A phenylalanine on a helix of the target, a DUF3572 domain-containing protein, meets four aromatic side chains of the starting antibody Fv. All structures and effects on binding described here come from computation, not measurement.

Target sequence: MKRKSQSFTRGKAPRGGIPGRAEAEALAGAVFGFVTGDPARLMRFMDHAGLSPASLREAAESPDLLVGLLDHVVSDEELLLACAEAIGEAPERITLAWRRLGPPEPESFGA

Starting design: VH: QVQLVQSGAEVKKPGASVKVSCKAFGYTFTKSFIHWVRQAPGQGLEWVGWILPRYVYANYAQKFQGRVTMTRDTSISTAYMELSRLRSDDTAVYYCARSRPFLFYFDIWGQGTMVTVSS VL: DIQMTQSPSSVSASVGDRVTIACRASESIIDFLNWYQQRPGKAPQLLIYAASTLESGVPSRFSGSGSGTDFTLTINSLQPEDFATYYCQQGLSSLVTFGGGTKLEIK

A model of the two together, with the target as the first chain:
Amino acid sequence: MKRKSQSFTRGKAPRGGIPGRAEAEALAGAVFGFVTGDPARLMRFMDHAGLSPASLREAAESPDLLVGLLDHVVSDEELLLACAEAIGEAPERITLAWRRLGPPEPESFGA
Amino acid sequence: QVQLVQSGAEVKKPGASVKVSCKAFGYTFTKSFIHWVRQAPGQGLEWVGWILPRYVYANYAQKFQGRVTMTRDTSISTAYMELSRLRSDDTAVYYCARSRPFLFYFDIWGQGTMVTVSS
Amino acid sequence: DIQMTQSPSSVSASVGDRVTIACRASESIIDFLNWYQQRPGKAPQLLIYAASTLESGVPSRFSGSGSGTDFTLTINSLQPEDFATYYCQQGLSSLVTFGGGTKLEIK
């Protein structure tokens, strides 16, 4: 699938580091608060996920909902930047939290 | 039996802090939110904030930002609310209440904890 | 924040009467509207969620209706135990807000 760009120099360690699972879960909680605290953002998430109020209630305790909420934020650059600013985190840490909490990343095959 | 049991009444002086506990029974503590709601004598219900017990993350009403801290101890299924720099208008009954994720209605309430801030 | 306005602030009624209590949201909350009963000296109890769904154990004389911004709690054939304060609450936003309450008093 799509090949990542290579660097010709040894990379420096990323600032902030890669979040462990507990930290990724805390970041997910902050992202949850950011989205659900604003009715417009919540309704946009519901549209993105194909959820009605009834189906949201049916799925409310599913771990897939939190992962889906993270996916929604990560997939929208403007929303990701707004979220990062609101919760005081680097956008890259939110993206890494999403990867940590989602299923293992397969080779991309396009959407 | 599902229930929330809160700590006993507190009397505090202005400028002090108070920490109220809320112990959960009969359900998986980490699968639900704990909200804190207060009620001044003769007044309505006022939402203070929520904590998601699975994580150490809480969200507060703007009025309480900087004065409230919500924590939990998952090993004893207990949530805590601490309110600092107390004023006489913080005198209220403080309730904890449960909601599920994405469902912000409160099906189980604690019995309430009276906090009196004497002037 | 989503502001919730209840009316009336109090109402006097007799056993057997039908009472309606109104709740208005400052913006659409779809059907994410909940109702609570609070008897004097007691914690609130959930009556209705999702605008019209009765919580388990709530008598059928209670009903809720509405969507969007305008909601109503109706109590048919009032009983002595129904004299309490009633609160609406929006649950669309995780920044929860309550209405000001409606005190239902015996006439």

That residue, target Phe32, belongs to a largely nonpolar site that also includes a few charges. Numbering is sequential along each chain. Binder residues carry a VH or VL prefix, and each round modifies the template, the best design so far.

## Round 1: VH Y57L

VH Tyr57, in CDR-H2, lies against target Gly29 and Ala30. According to the prediction, the Y57L variant binds worse than the template, and it is set aside. Leucine keeps only the Gly29 contact, suggesting that a flat ring covers these two small helix residues better than a branched chain.

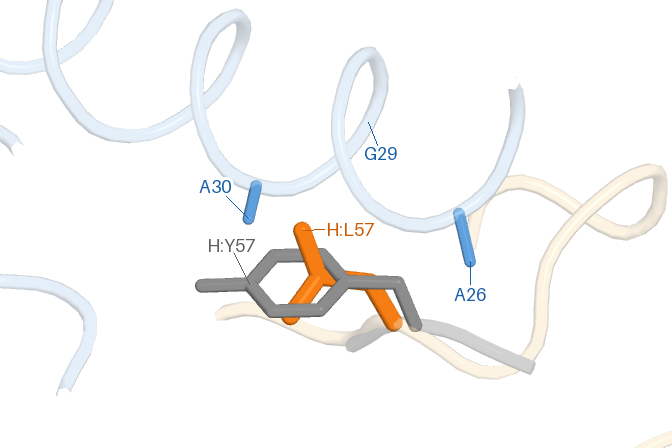
VH Y57L, with the old side chain gray, the new one orange, and target Ala26, Gly29 and Ala30 blue. Each close-up shows one of several predicted models, with close polar atoms joined by dashes; the text follows the consensus of the predictions, so the two can differ.

## Round 2: VL I30L

VL Ile30, in CDR-L1, touches target Met43. With the template as the baseline, I30L raises predicted affinity and is carried forward. Leucine reaches target Pro53 as well as Met43, although VH Tyr55 loses contact with target Gly29. Branching farther from the backbone probably helps it span the two nonpolar residues.

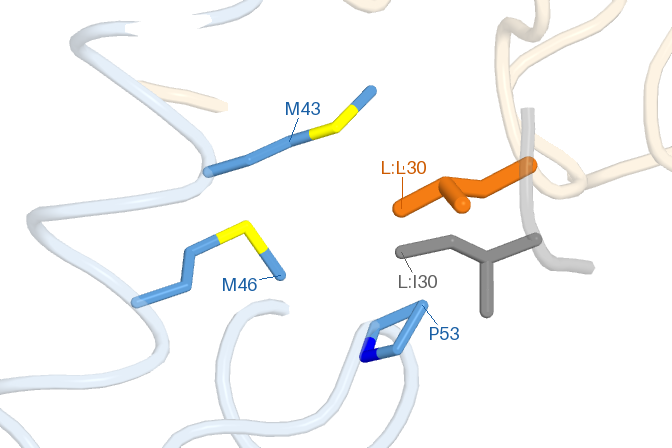
VL I30L beside target Met43, Met46 and Pro53.

## Round 3: VH W50Y + VH R54L

In CDR-H2, VH Trp50 rests on target Phe32 and Gly33, while VH Arg54 forms a salt bridge with target Glu25 near the like-charged Arg21. The double variant's predicted affinity is maintained, and the template stays. Both new side chains only graze their partners, and VH Phe102 gains target Leu66. That contact and reduced repulsion may offset the losses.

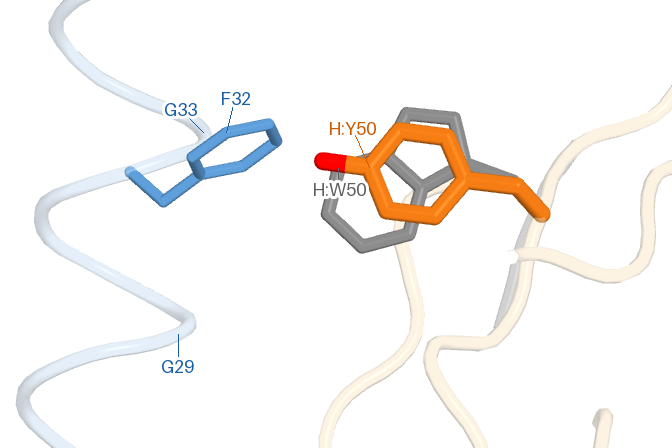
VH W50Y beside target Gly29, Phe32 and Gly33.

## Round 4: VH F33R + VH V56I

VH Phe33, in CDR-H1, contacts target Phe32, and VH Val56, in CDR-H2, brushes target Phe8 and Ala26. The pair amounts to a large downgrade in predicted binding and is dropped. Arginine still meets target Phe32, isoleucine makes no stable contact, and VH Phe102 loses target Thr36 and Leu56. A charge in nonpolar surroundings is a plausible cause, but neither replacement is tested alone.

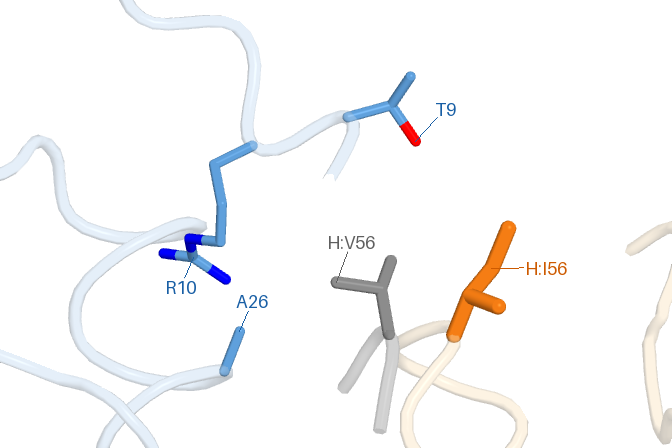
VH V56I with target Thr9, Arg10 and Ala26.

## Round 5: VL S94T

VL Ser94, in CDR-L3, sits against target Thr36 and makes two hydrogen bonds to it, plus one to the target Gly37 backbone. The S94T variant is predicted to bind far worse than the template, so serine stays. Only the backbone-to-backbone bond with Thr36 survives, and VH Phe104 loses target Phe32. The added methyl group probably crowds a closely fitted polar contact.

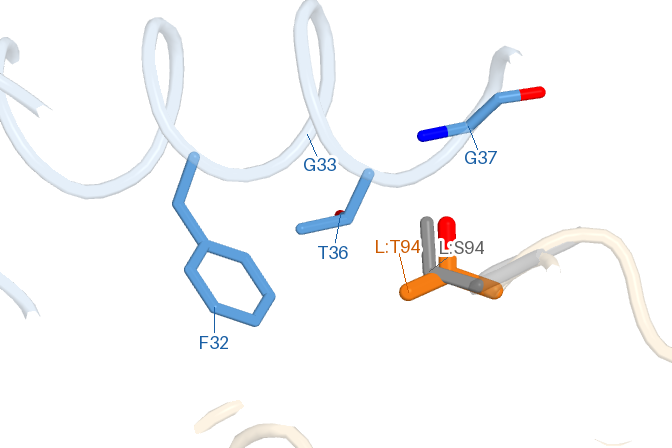
VL S94T with target Phe32, Gly33, Thr36 and Gly37.

## Round 6: VL L92F

VL Leu92, in CDR-L3, touches target Pro39 and Leu42. Relative to the template, L92F keeps predicted affinity at baseline and is not adopted. The ring adds target Met43, while VL Ser93 loses target Pro39, so gain and loss may cancel.

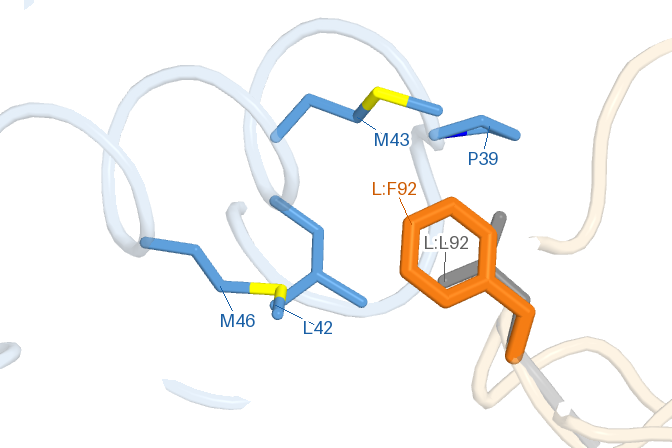
VL L92F with target Pro39, Leu42, Met43 and Met46.

## Round 7: VH Y57F

In the current template, VH Tyr57 contacts target Gln6 and Ser7 as well as Gly29 and Ala30. The Y57F variant's computed affinity is maintained, and tyrosine stays. Phenylalanine retains only Gly29 and Ala30, which suggests that the ring matters more than the hydroxyl or the contacts near the target's N-terminus.

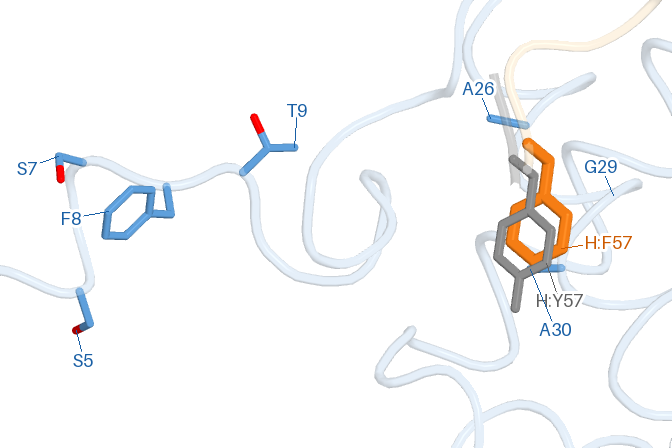
VH Y57F among target residues including Ser7, Gly29 and Ala30.

## Round 8: VH V56Q

VH Val56 makes only glancing contact with target Phe8 and Ala26. V56Q can be regarded as neutral for predicted binding and is not retained. Glutamine finds no steady partner, consistent with a peripheral position that contributes little.

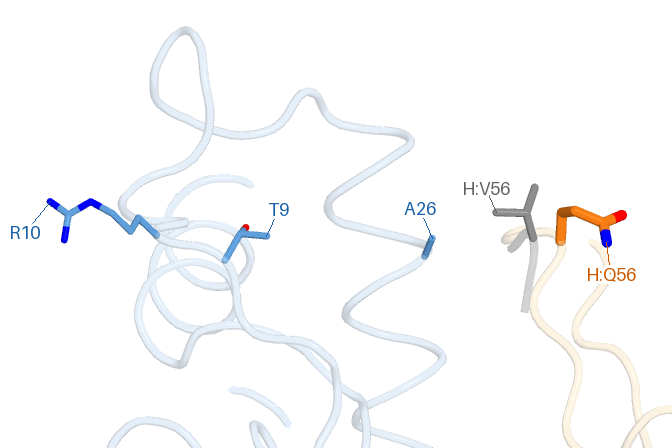
VH V56Q with target Thr9, Arg10 and Ala26.

## Round 9: VH R54L

VH Arg54, paired with target Glu25 and close to target Arg21, is now replaced alone. According to the prediction, the R54L variant binds about as well as the template, which stands. Leucine scarcely reaches Glu25, but VH Tyr55 gains target Ala28 and Gly29, and VH Phe102 gains target Leu42. The salt bridge may be worth little overall, or the added packing may compensate.

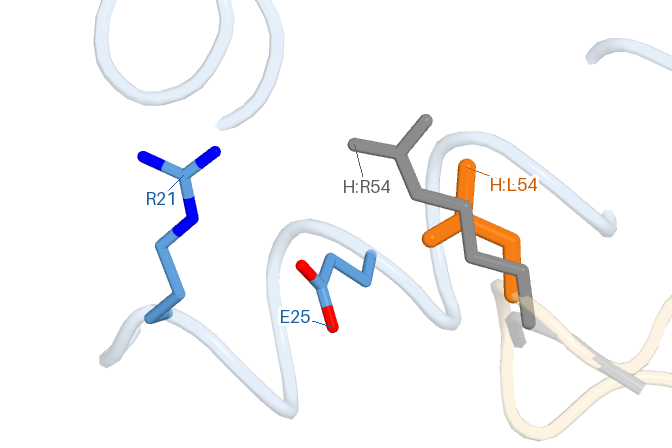
VH R54L beside target Arg21 and Glu25.

## Round 10: VL D31F

VL Asp31, in CDR-L1, forms a salt bridge with target Arg57. Against the template, D31F sharply lowers predicted affinity and is discarded. The variant cannot be placed reliably on the target, so its contacts are unknown. Exchanging a complementary charge for a bulky neutral ring is a likely cause.

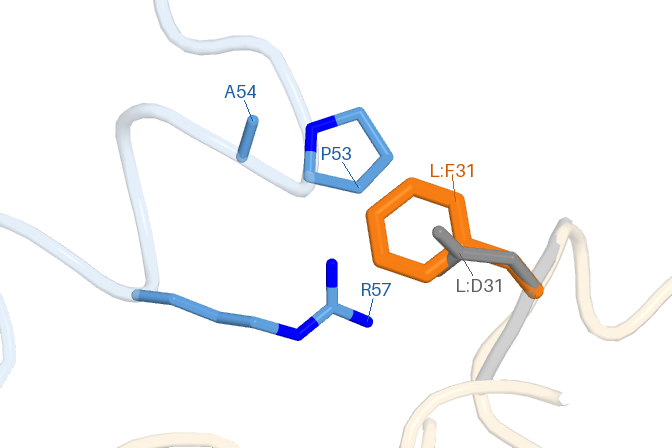
VL D31F, laid onto the template's pose, with target Pro53, Ala54 and Arg57.

## Round 11: VH F33M + VL S93T

VH Phe33 touches target Phe32, while VL Ser93, in CDR-L3, contacts target Pro39 and hydrogen-bonds to the target Gly37 backbone. The double variant's predicted affinity increases, and it becomes the template. Methionine keeps target Phe32, which VH Leu52 and VH Pro101 now also reach. Threonine lies against Gly37 and Pro39, though neither it nor VL Ser94 retains a hydrogen bond to Gly37. Closer nonpolar packing may outweigh those bonds, but the gain cannot be assigned to either replacement alone.

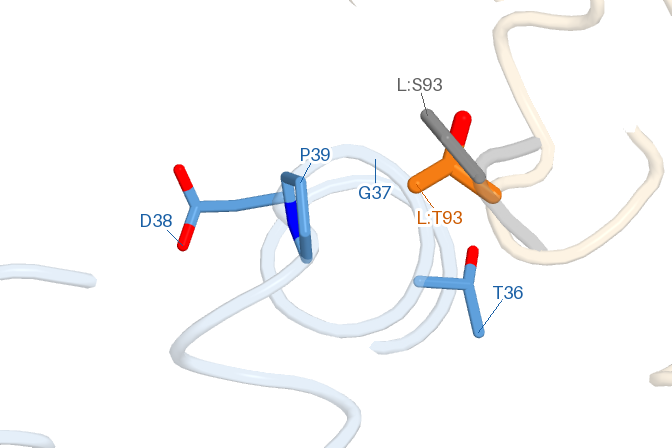
VL S93T with target Thr36, Gly37, Asp38 and Pro39.

## Round 12: VL L92F

In the new template, VL Leu92 already touches target Pro39, Leu42 and Met43. L92F again counts as neutral for modelled binding, and leucine stays. Phenylalanine meets the same three residues, while VL Ala50 loses target Arg57. The extra bulk appears to offer nothing that leucine lacks.

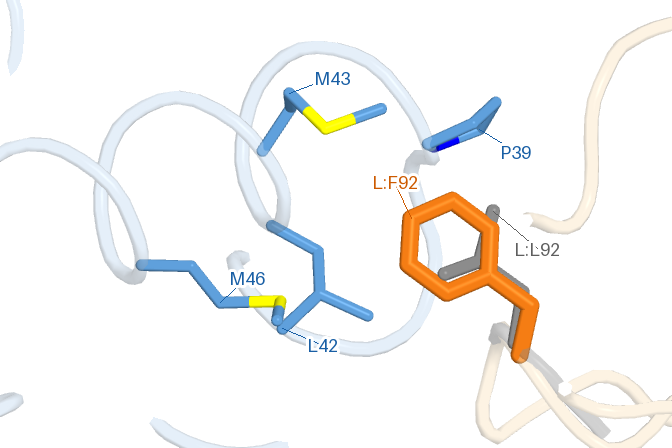
VL L92F beside target Pro39, Leu42, Met43 and Met46.

## Round 13: VH P101V

VH Pro101, in CDR-H3, rests against target Phe32. The P101V variant is predicted to bind much like the template, which is kept. Valine preserves the contact, suggesting that a small nonpolar side chain suffices without proline's backbone constraint.

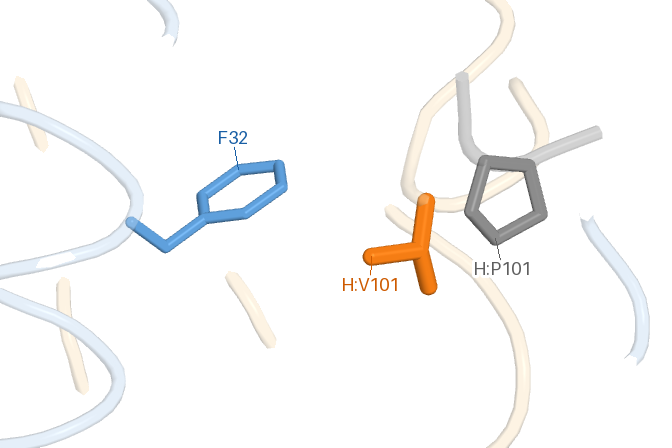
VH P101V beside target Phe32.

## Round 14: VH Y57H

VH Tyr57 covers target Gly29 and Ala30. Compared with the template, Y57H leaves expected affinity at baseline and is not adopted. Histidine keeps both contacts, as phenylalanine does and leucine does not, supporting the inference that flat shape matters more here than hydrophobicity.

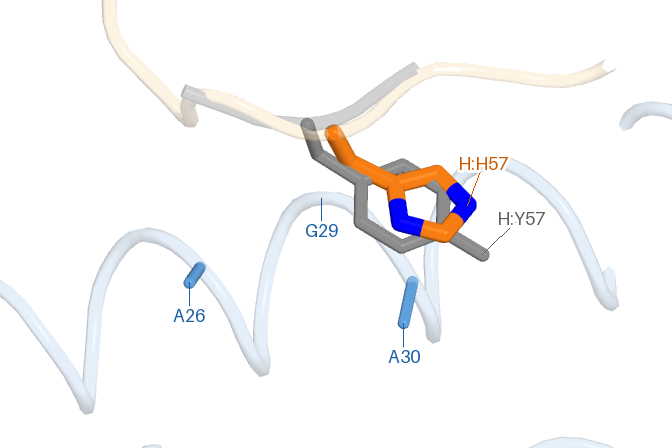
VH Y57H with target Ala26, Gly29 and Ala30.

## Round 15: VH R54N

VH Arg54 forms its salt bridge with target Glu25. The N-for-R variant's predicted affinity is maintained, and the template is unchanged. Asparagine only skims Glu25. Since leucine is also tolerated, this charge pair seems dispensable.

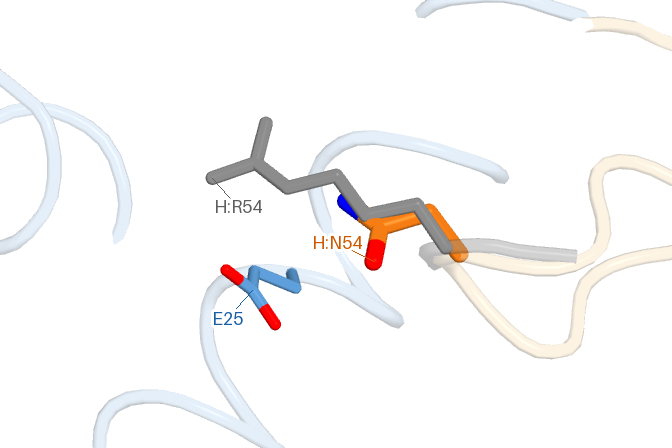
VH R54N beside target Glu25.

## The resulting design

The best design comes from round 11 and carries VL I30L + VH F33M + VL S93T. It is predicted to bind far better than the starting Fv, with a confidently modelled interface.

Final design: VH: QVQLVQSGAEVKKPGASVKVSCKAFGYTFTKSMIHWVRQAPGQGLEWVGWILPRYVYANYAQKFQGRVTMTRDTSISTAYMELSRLRSDDTAVYYCARSRPFLFYFDIWGQGTMVTVSS VL: DIQMTQSPSSVSASVGDRVTIACRASESILDFLNWYQQRPGKAPQLLIYAASTLESGVPSRFSGSGSGTDFTLTINSLQPEDFATYYCQQGLTSLVTFGGGTKLEIK

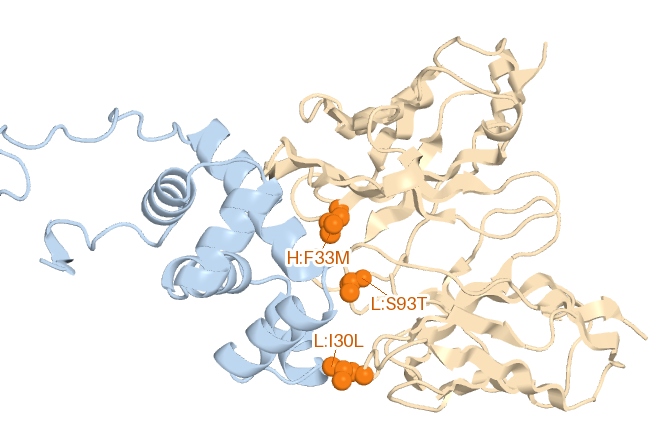
The final complex, with the target pale blue, the binder pale orange and side chains that differ from the start as orange spheres.

## What the predictions favor

The predictions favor nonpolar side chains around target Phe32, supplied by VH Met33, Trp50, Leu52, Pro101, Phe102 and Phe104. VH Phe102 also reaches a cluster of target leucines, and VH Arg100 pairs with target Glu61, though neither position is varied. Elsewhere, they favor leucine at VL 30 to span target Met43 and Pro53, aspartate at VL 31 opposite target Arg57, serine at VL 94 against target Thr36, and an aromatic ring at VH 57 over target Gly29 and Ala30. VH Met33 and VL Thr93 are supported as a pair.

VH 54, VH 56, VH 101 and VL 92 accept the single replacements tried without predicted gain. The changes to avoid are added bulk at VL 94, a nonpolar ring in place of the VL 31 charge, loss of the VH 57 ring and, less certainly, a positive charge at VH 33.